User: The target is the bacterial PTS system mannose-specific EIIAB component 2, possibly just one domain: MLRILIATHGSLAPALLASASMVYGELPAVATVSLTEEGGIEAFRTEFEQTLRRHGAGADGVLVLCDMECGTPYNVACRFAFDPEWPQPLAVVTGVNFPMLLMSAELLDAVDVHEAARQLLAQALESMVIAAPAVAHQQDDNF

The starting nanobody is: QVQLQESGGGLVQAGGSLRLSCAASGNTKRLIIMGWYRQAPGKEREFVAAISIGGSTDYADSVKGRFTISRDNAKNTVYLQMNSLKPEDTAVYYCASILYKYWGQGTQVTVSS

Predicted structure:
Amino acid sequence: MLRILIATHGSLAPALLASASMVYGELPAVATVSLTEEGGIEAFRTEFEQTLRRHGAGADGVLVLCDMECGTPYNVACRFAFDPEWPQPLAVVTGVNFPMLLMSAELLDAVDVHEAARQLLAQALESMVIAAPAVAHQQDDNF
Amino acid sequence: QVQLQESGGGLVQAGGSLRLSCAASGNTKRLIIMGWYRQAPGKEREFVAAISIGGSTDYADSVKGRFTISRDNAKNTVYLQMNSLKPEDTAVYYCASILYKYWGQGTQVTVSS
Repeated sequence: MLRILIATHGSLAPALLASASMVYGELPAVATVSLTEEGGIEAFRTEFEQTLRRHGAGADGVLVLCDMECGTPYNVACRFAFDPEWPQPLAVVTGVNFPMLLMSAELLDAVDVHEAARQLLAQALESMVIAAPAVAHQQDDNF
Repeated sequence: QVQLQESGGGLVQAGGSLRLSCAASGNTKRLIIMGWYRQAPGKEREFVAAISIGGSTDYADSVKGRFTISRDNAKNTVYLQMNSLKPEDTAVYYCASILYKYWGQGTQVTVSS
């Protein structure tokens, strides 16, 4: 069993969860942590650790979905993910978007969080397209 | 990893009704947003209806009020009730797992005048 933690600048994390709830209804396996101007880095780190302990309790691993590489949410998540003394396996995926979050629910029954993260990234990247007309619509007779 | 099998297509007179079914097997965790598309000869595939696992629905304008999408999550089956059928509804109807882009093989619906 995996758990999901969305960690972002500002209100992106709770907004993504609210949008996903329109599709799923309840998502008890998903928690959020937001970096706010009011709390700053210290409040974020404290809330992140507390949420990780609470939400990840008993899980085989936690998928951390961050907004961007090298931001505070990412940097804090990586400290736990790469800490050999931290008891939970963590994988950090960046560039969280709506399809990525929706697809992450498939992976809740997994036991290997690193394999789950690899699968999730590949699927999420494929979900992003440039809209184009259908190929069969190219019925312009050039003869 | 997801197999989708449509059924219930056929020949029907204008004004009639059909009910399509789509049975899913394989990785049924990938049935988050399910839908129906259709493709008439010489035309591009077009959206008909979608339903989320939570029950939210969306319809193409051309079928609103005539078609109803539904699902039974326990049976991994999606339905399309098609009422007041018109000749322009003639097409091959495809079931899809939209988010993961899985498609069924299609079922023919033919509406005669």

Where do they meet?

Advisor: On a mostly helical surface. The nanobody's CDR1 faces the target's acidic E106 and D109, CDR2 lies along M22, V23 and Y24, and CDR3 reaches the hydrophobic P99, L102 and M103, plus E106 and E126. Numbering is sequential along each chain, without an antibody scheme. All structures and binding effects here come from prediction, and none from laboratory measurement.

User: Should the nanobody replacement L99Y be avoided?

Advisor: Yes, predicted binding drops sharply. The binder's L99 nestles against the target's P99, L102 and M103, whereas the tyrosine mutant cannot be placed reliably. This hydrophobic patch may lack room for a larger, polar-tipped ring.

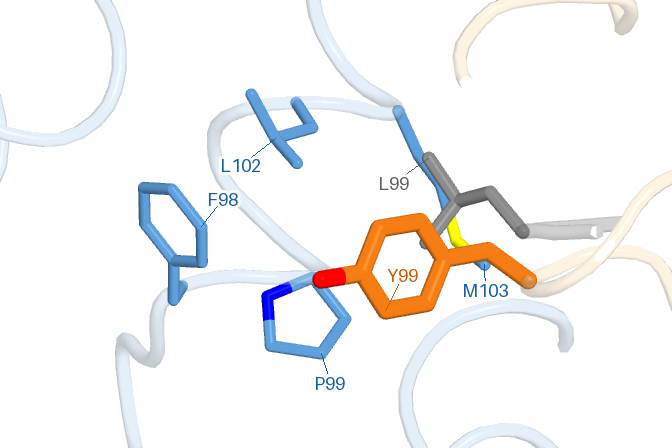
L99Y near target F98, P99, L102 and M103, with the old side chain gray, the new orange and target residues blue. In every panel, a dashed line is a polar contact in that particular model; the description keeps to bonds found in a majority of the models.

User: Claim: K29N+Y100P+K101R binds better than the best design so far. Agree or disagree?

Advisor: Disagree; it is predicted to bind worse, with no dependable binding position. Originally K29 forms a salt bridge with target D109, Y100 touches M103 and hydrogen-bonds to E106, and K101 bonds to E126's backbone. Any of the three replacements could be responsible.

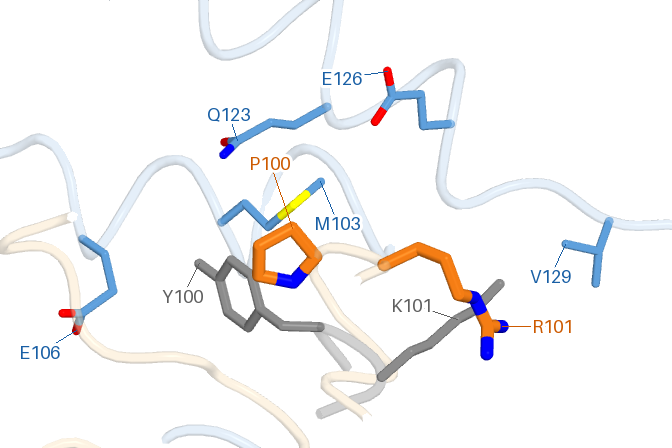
Y100P+K101R near target M103, E106, Q123 and E126.

User: Would Y100I tighten or loosen the grip?

Advisor: Loosen it greatly, in the prediction, which finds no convincing fit. Isoleucine is hydrophobic enough for target M103, but lacks tyrosine's flat ring and cannot supply its hydrogen bond to E106.

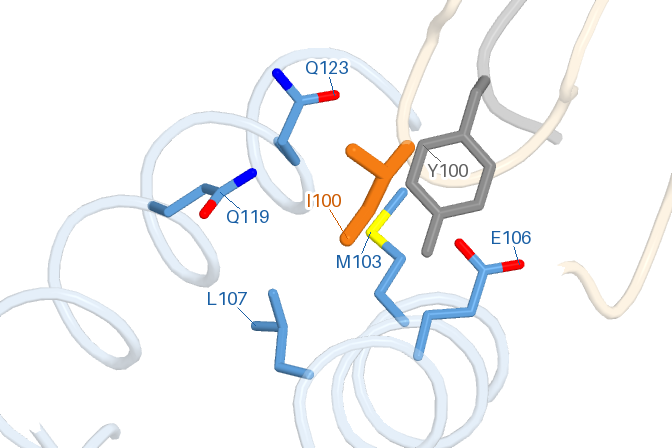
Y100I near target M103, E106 and Q123.

User: Does Y100R improve recognition of the target?

Advisor: No, predicted recognition worsens greatly, and the placement becomes uncertain. Arginine could in principle pair with target E106, so a hydrogen-bond donor alone seems insufficient. The ring against M103 may matter too.

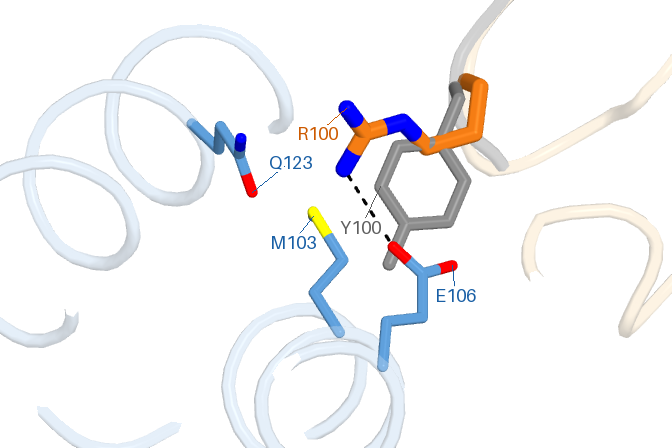
Y100R near target M103, E106 and Q123.

User: If the best design so far acquires K29Y+R30H+K101D, which way would binding move?

Advisor: Far downward, by prediction, with no trustworthy arrangement left. The mutant gives up the side chains that form salt bridges with target D109 and E106, and puts an acid near E126. Poorer charge matching is plausible, though the replacements cannot be separated.

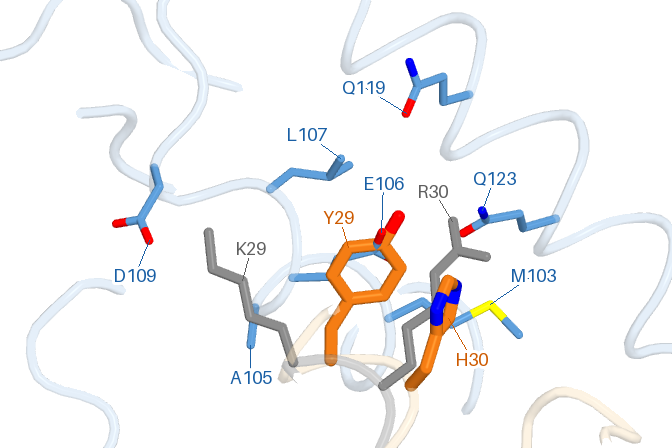
K29Y+R30H, laid onto the earlier design's pose, near target E106 and D109.

User: Should I53R be avoided?

Advisor: No, it boosts predicted binding and joins the best design so far. Isoleucine only rests against target Y24. Arginine keeps that contact, hydrogen-bonds to Y24's backbone and makes a backbone-to-backbone bond with V23, while the binder's I32 gains contact with target L102. The extra bonds probably anchor CDR2.

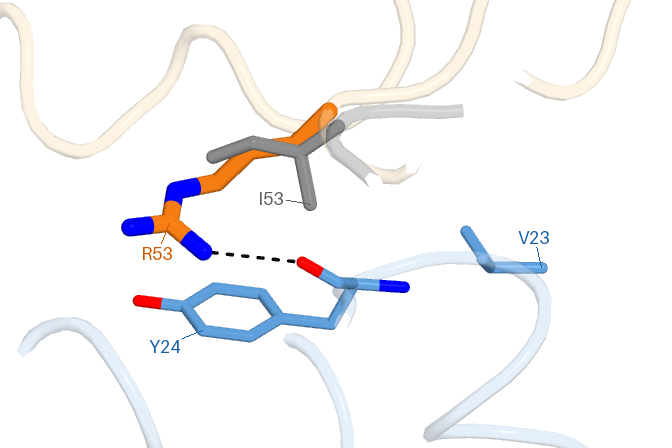
I53R near target V23 and Y24.

User: Claim: adding K101R alone makes a better binder. Agree?

Advisor: Disagree; predicted binding is about equal, so lysine stays. Both long, positive side chains hydrogen-bond to the backbone of target E126.

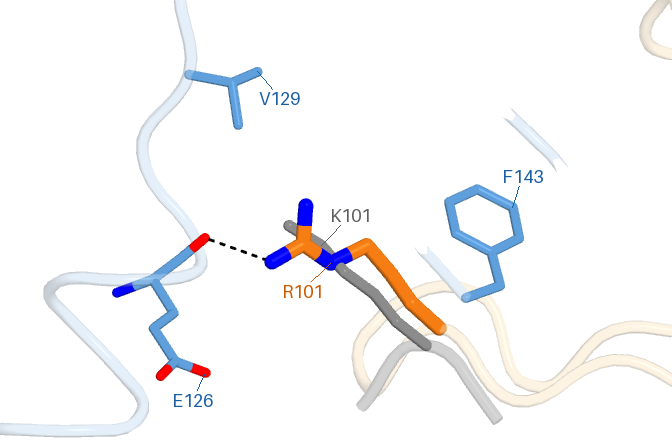
K101R near target E126 and V129.

User: Would K29R tighten or loosen the grip?

Advisor: It is expected to loosen it. Arginine retains lysine's contact with target E106 and salt bridge with D109, and also leans against D109. The contacts don't explain the loss.

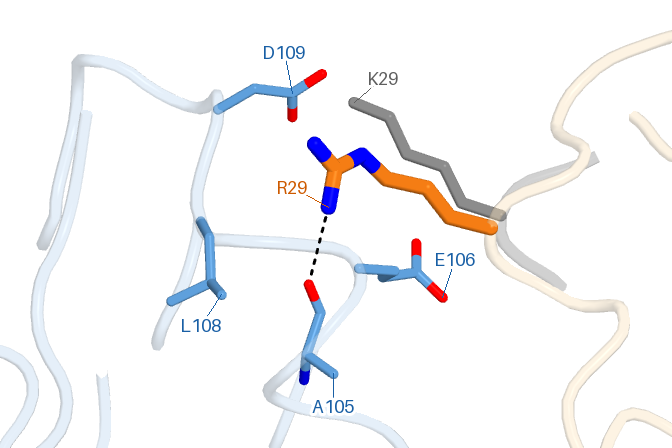
K29R near target E106 and D109.

User: Does N27G+S56R+L99S improve recognition?

Advisor: No, modelled recognition is far worse, and the mutant has no reliable placement. It alters N27 and S56, which initially hydrogen-bond to target E106 and the M22 backbone, and swaps the leucine on the hydrophobic patch for a small polar residue. Losing that leucine is a reasonable suspect, but is not isolated here.

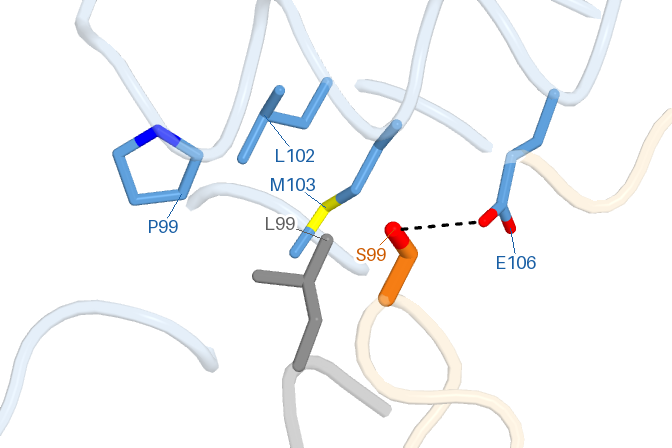
L99S near target P99, L102 and M103.

User: Which direction would binding move with G54A?

Advisor: Upward, the prediction says, so it is kept alongside I53R. The backbone hydrogen bond with target V23 survives, and the new methyl group touches that valine, probably filling a little space that glycine leaves empty.

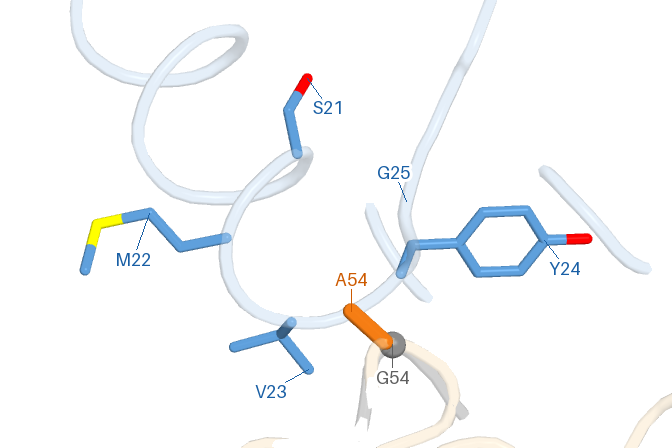
G54A near target M22, V23 and Y24.

User: Should R30G be avoided?

Advisor: Not necessarily; it is predicted to be neutral, and the best design so far stays unchanged. Arginine's salt bridge and side-chain contact with target E106 give way to a hydrogen bond from glycine's backbone. The binder shifts: K29 bonds to E106's backbone, I32 meets E106 and framework R45 meets target F143, while N27 and Y100 lose their bonds to E106. Gains and losses apparently cancel.

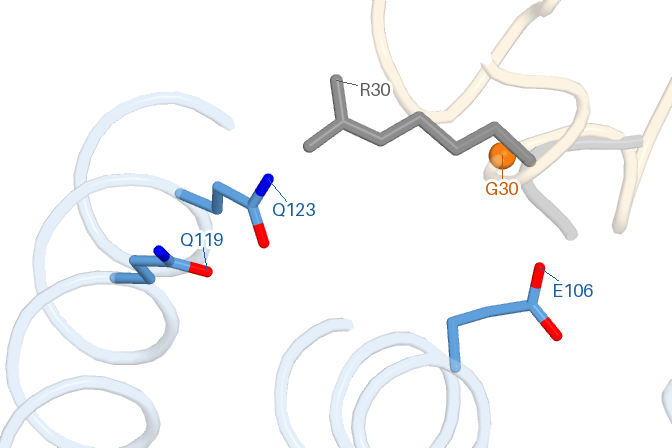
R30G near target E106, Q119 and Q123.

User: Claim: Y100H beats the best design so far. Agree or disagree?

Advisor: Disagree; it comes out about equal in the prediction, so tyrosine stays. Histidine still touches target M103 and hydrogen-bonds to E106, now also resting against it. As the binder shifts, I32 gains contact with E106, while N27's hydrogen bond and R30's contacts there disappear. Given the isoleucine and arginine results, this position seems to need an aromatic ring that can hydrogen-bond.

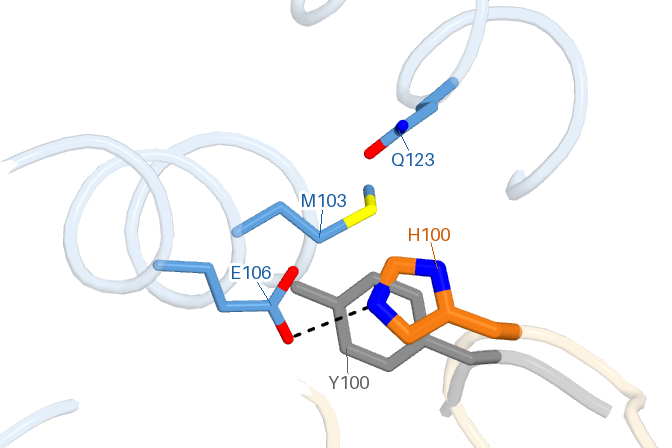
Y100H near target M103, E106 and Q123.

User: Would K101N tighten or loosen the grip?

Advisor: Loosen it, according to the prediction. The bond to target E126's backbone disappears, asparagine finds no lasting partner, and the binder moves. It probably lacks the reach or charge that lysine and arginine share.

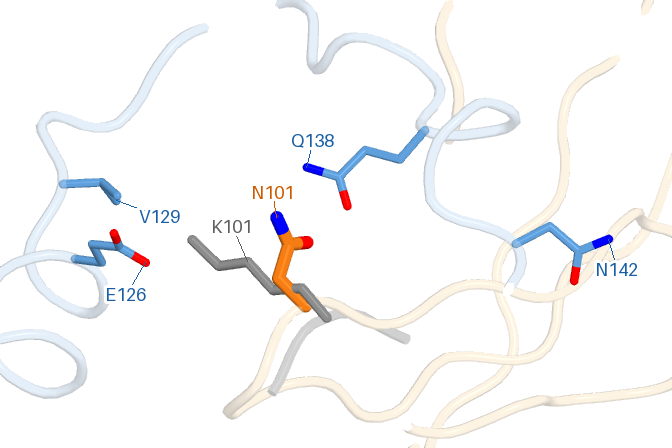
K101N near target E126 and V129.

User: Does R30Y+S52T+R53P improve recognition?

Advisor: No, predicted recognition falls steeply, and no credible complex emerges. The original residues engage target E106, V23 and Y24, respectively. Proline lacks both a backbone NH and arginine's polar tip, so it may disrupt CDR2's hydrogen bonds, but the other replacements could also contribute.

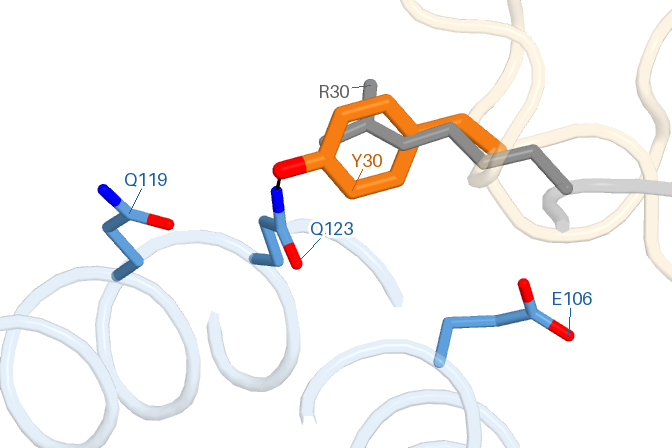
R30Y near target E106, Q119 and Q123.

User: If the best design so far acquires R30G+S52V+Y102L, where would binding go?

Advisor: Upward in the prediction, and all three are carried forward. G30 again trades the salt bridge for a backbone bond to target E106, which K29 newly bonds to, I32 touches and N27 releases. Y100 keeps its E106 bond and gains contact with target Q123. V52 loses serine's hydrogen bond but still sits against target V23, a suitable hydrophobic partner. The binder's residue 102 has no persistent contact before or after. Since R30G alone is neutral, the gain probably involves the others, but neither can be singled out.

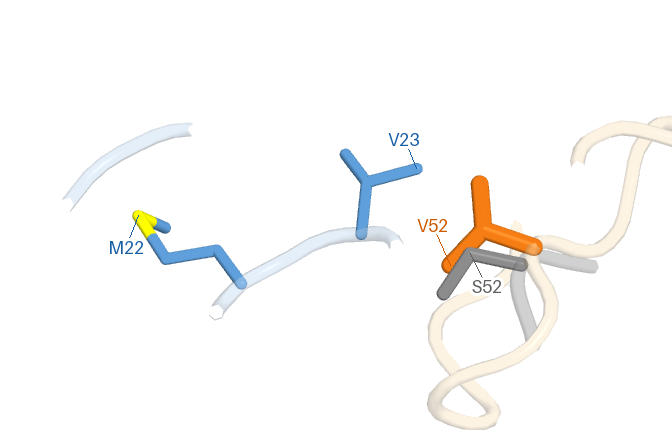
S52V near target M22 and V23.

User: Should V52S+R53I+S56R be avoided?

Advisor: Yes, predicted binding drops. S52 regains its hydrogen bond to target V23's backbone, but I53 keeps only the contact with Y24, losing both hydrogen bonds, and A54 loses its side-chain contact with V23. R56 merely grazes target M22, where serine by now has no stable contact. The loss fits the earlier benefit of I53R, though three residues change together.

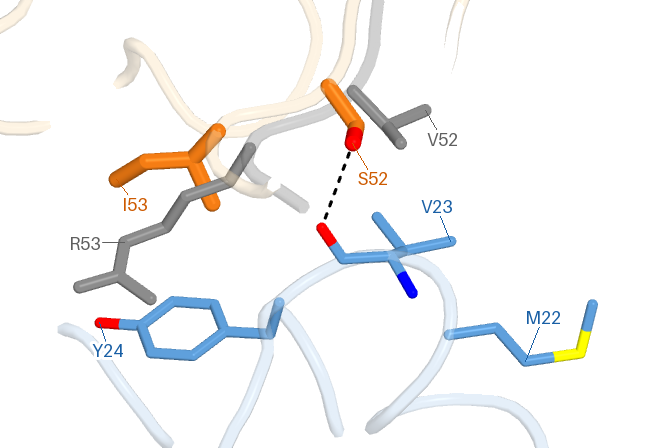
R53I+V52S near target M22, V23 and Y24.

User: Which design is best overall?

Advisor: The one carrying R30G+S52V+I53R+G54A+Y102L. It is predicted to bind far better than the start, with moderate confidence in the interface. Its sequence is: QVQLQESGGGLVQAGGSLRLSCAASGNTKGLIIMGWYRQAPGKEREFVAAIVRAGSTDYADSVKGRFTISRDNAKNTVYLQMNSLKPEDTAVYYCASILYKLWGQGTQVTVSS

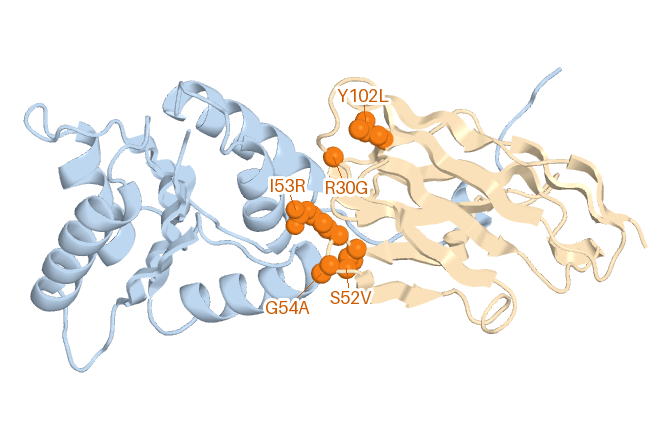
The final complex, with the target pale blue, the binder pale orange and side chains that differ from the start as orange spheres.

User: What does this target want from a binder?

Advisor: In CDR3, the predictions favor leucine at 99 for the target's P99, L102 and M103, tyrosine or histidine at 100 to bridge M103 and E106, and lysine or arginine at 101 to reach E126's backbone.

In CDR2, they favor arginine at 53 and alanine at 54 along the target's V23 and Y24, with valine at 52 supported only in combination. In CDR1, they favor lysine at 29 for target D109, while 30 can engage E106 through either arginine or glycine's backbone. The binder's I32 and I33 add hydrophobic contact, and framework E44 touches target A134, V135 and Q138, though these positions are not varied.

The predictions argue against tyrosine at 99, isoleucine or arginine at 100, asparagine at 101 and even the conservative arginine at 29. Proline at 53 or 100, serine at 99 and aspartate at 101 are suspect, but appear only alongside other replacements.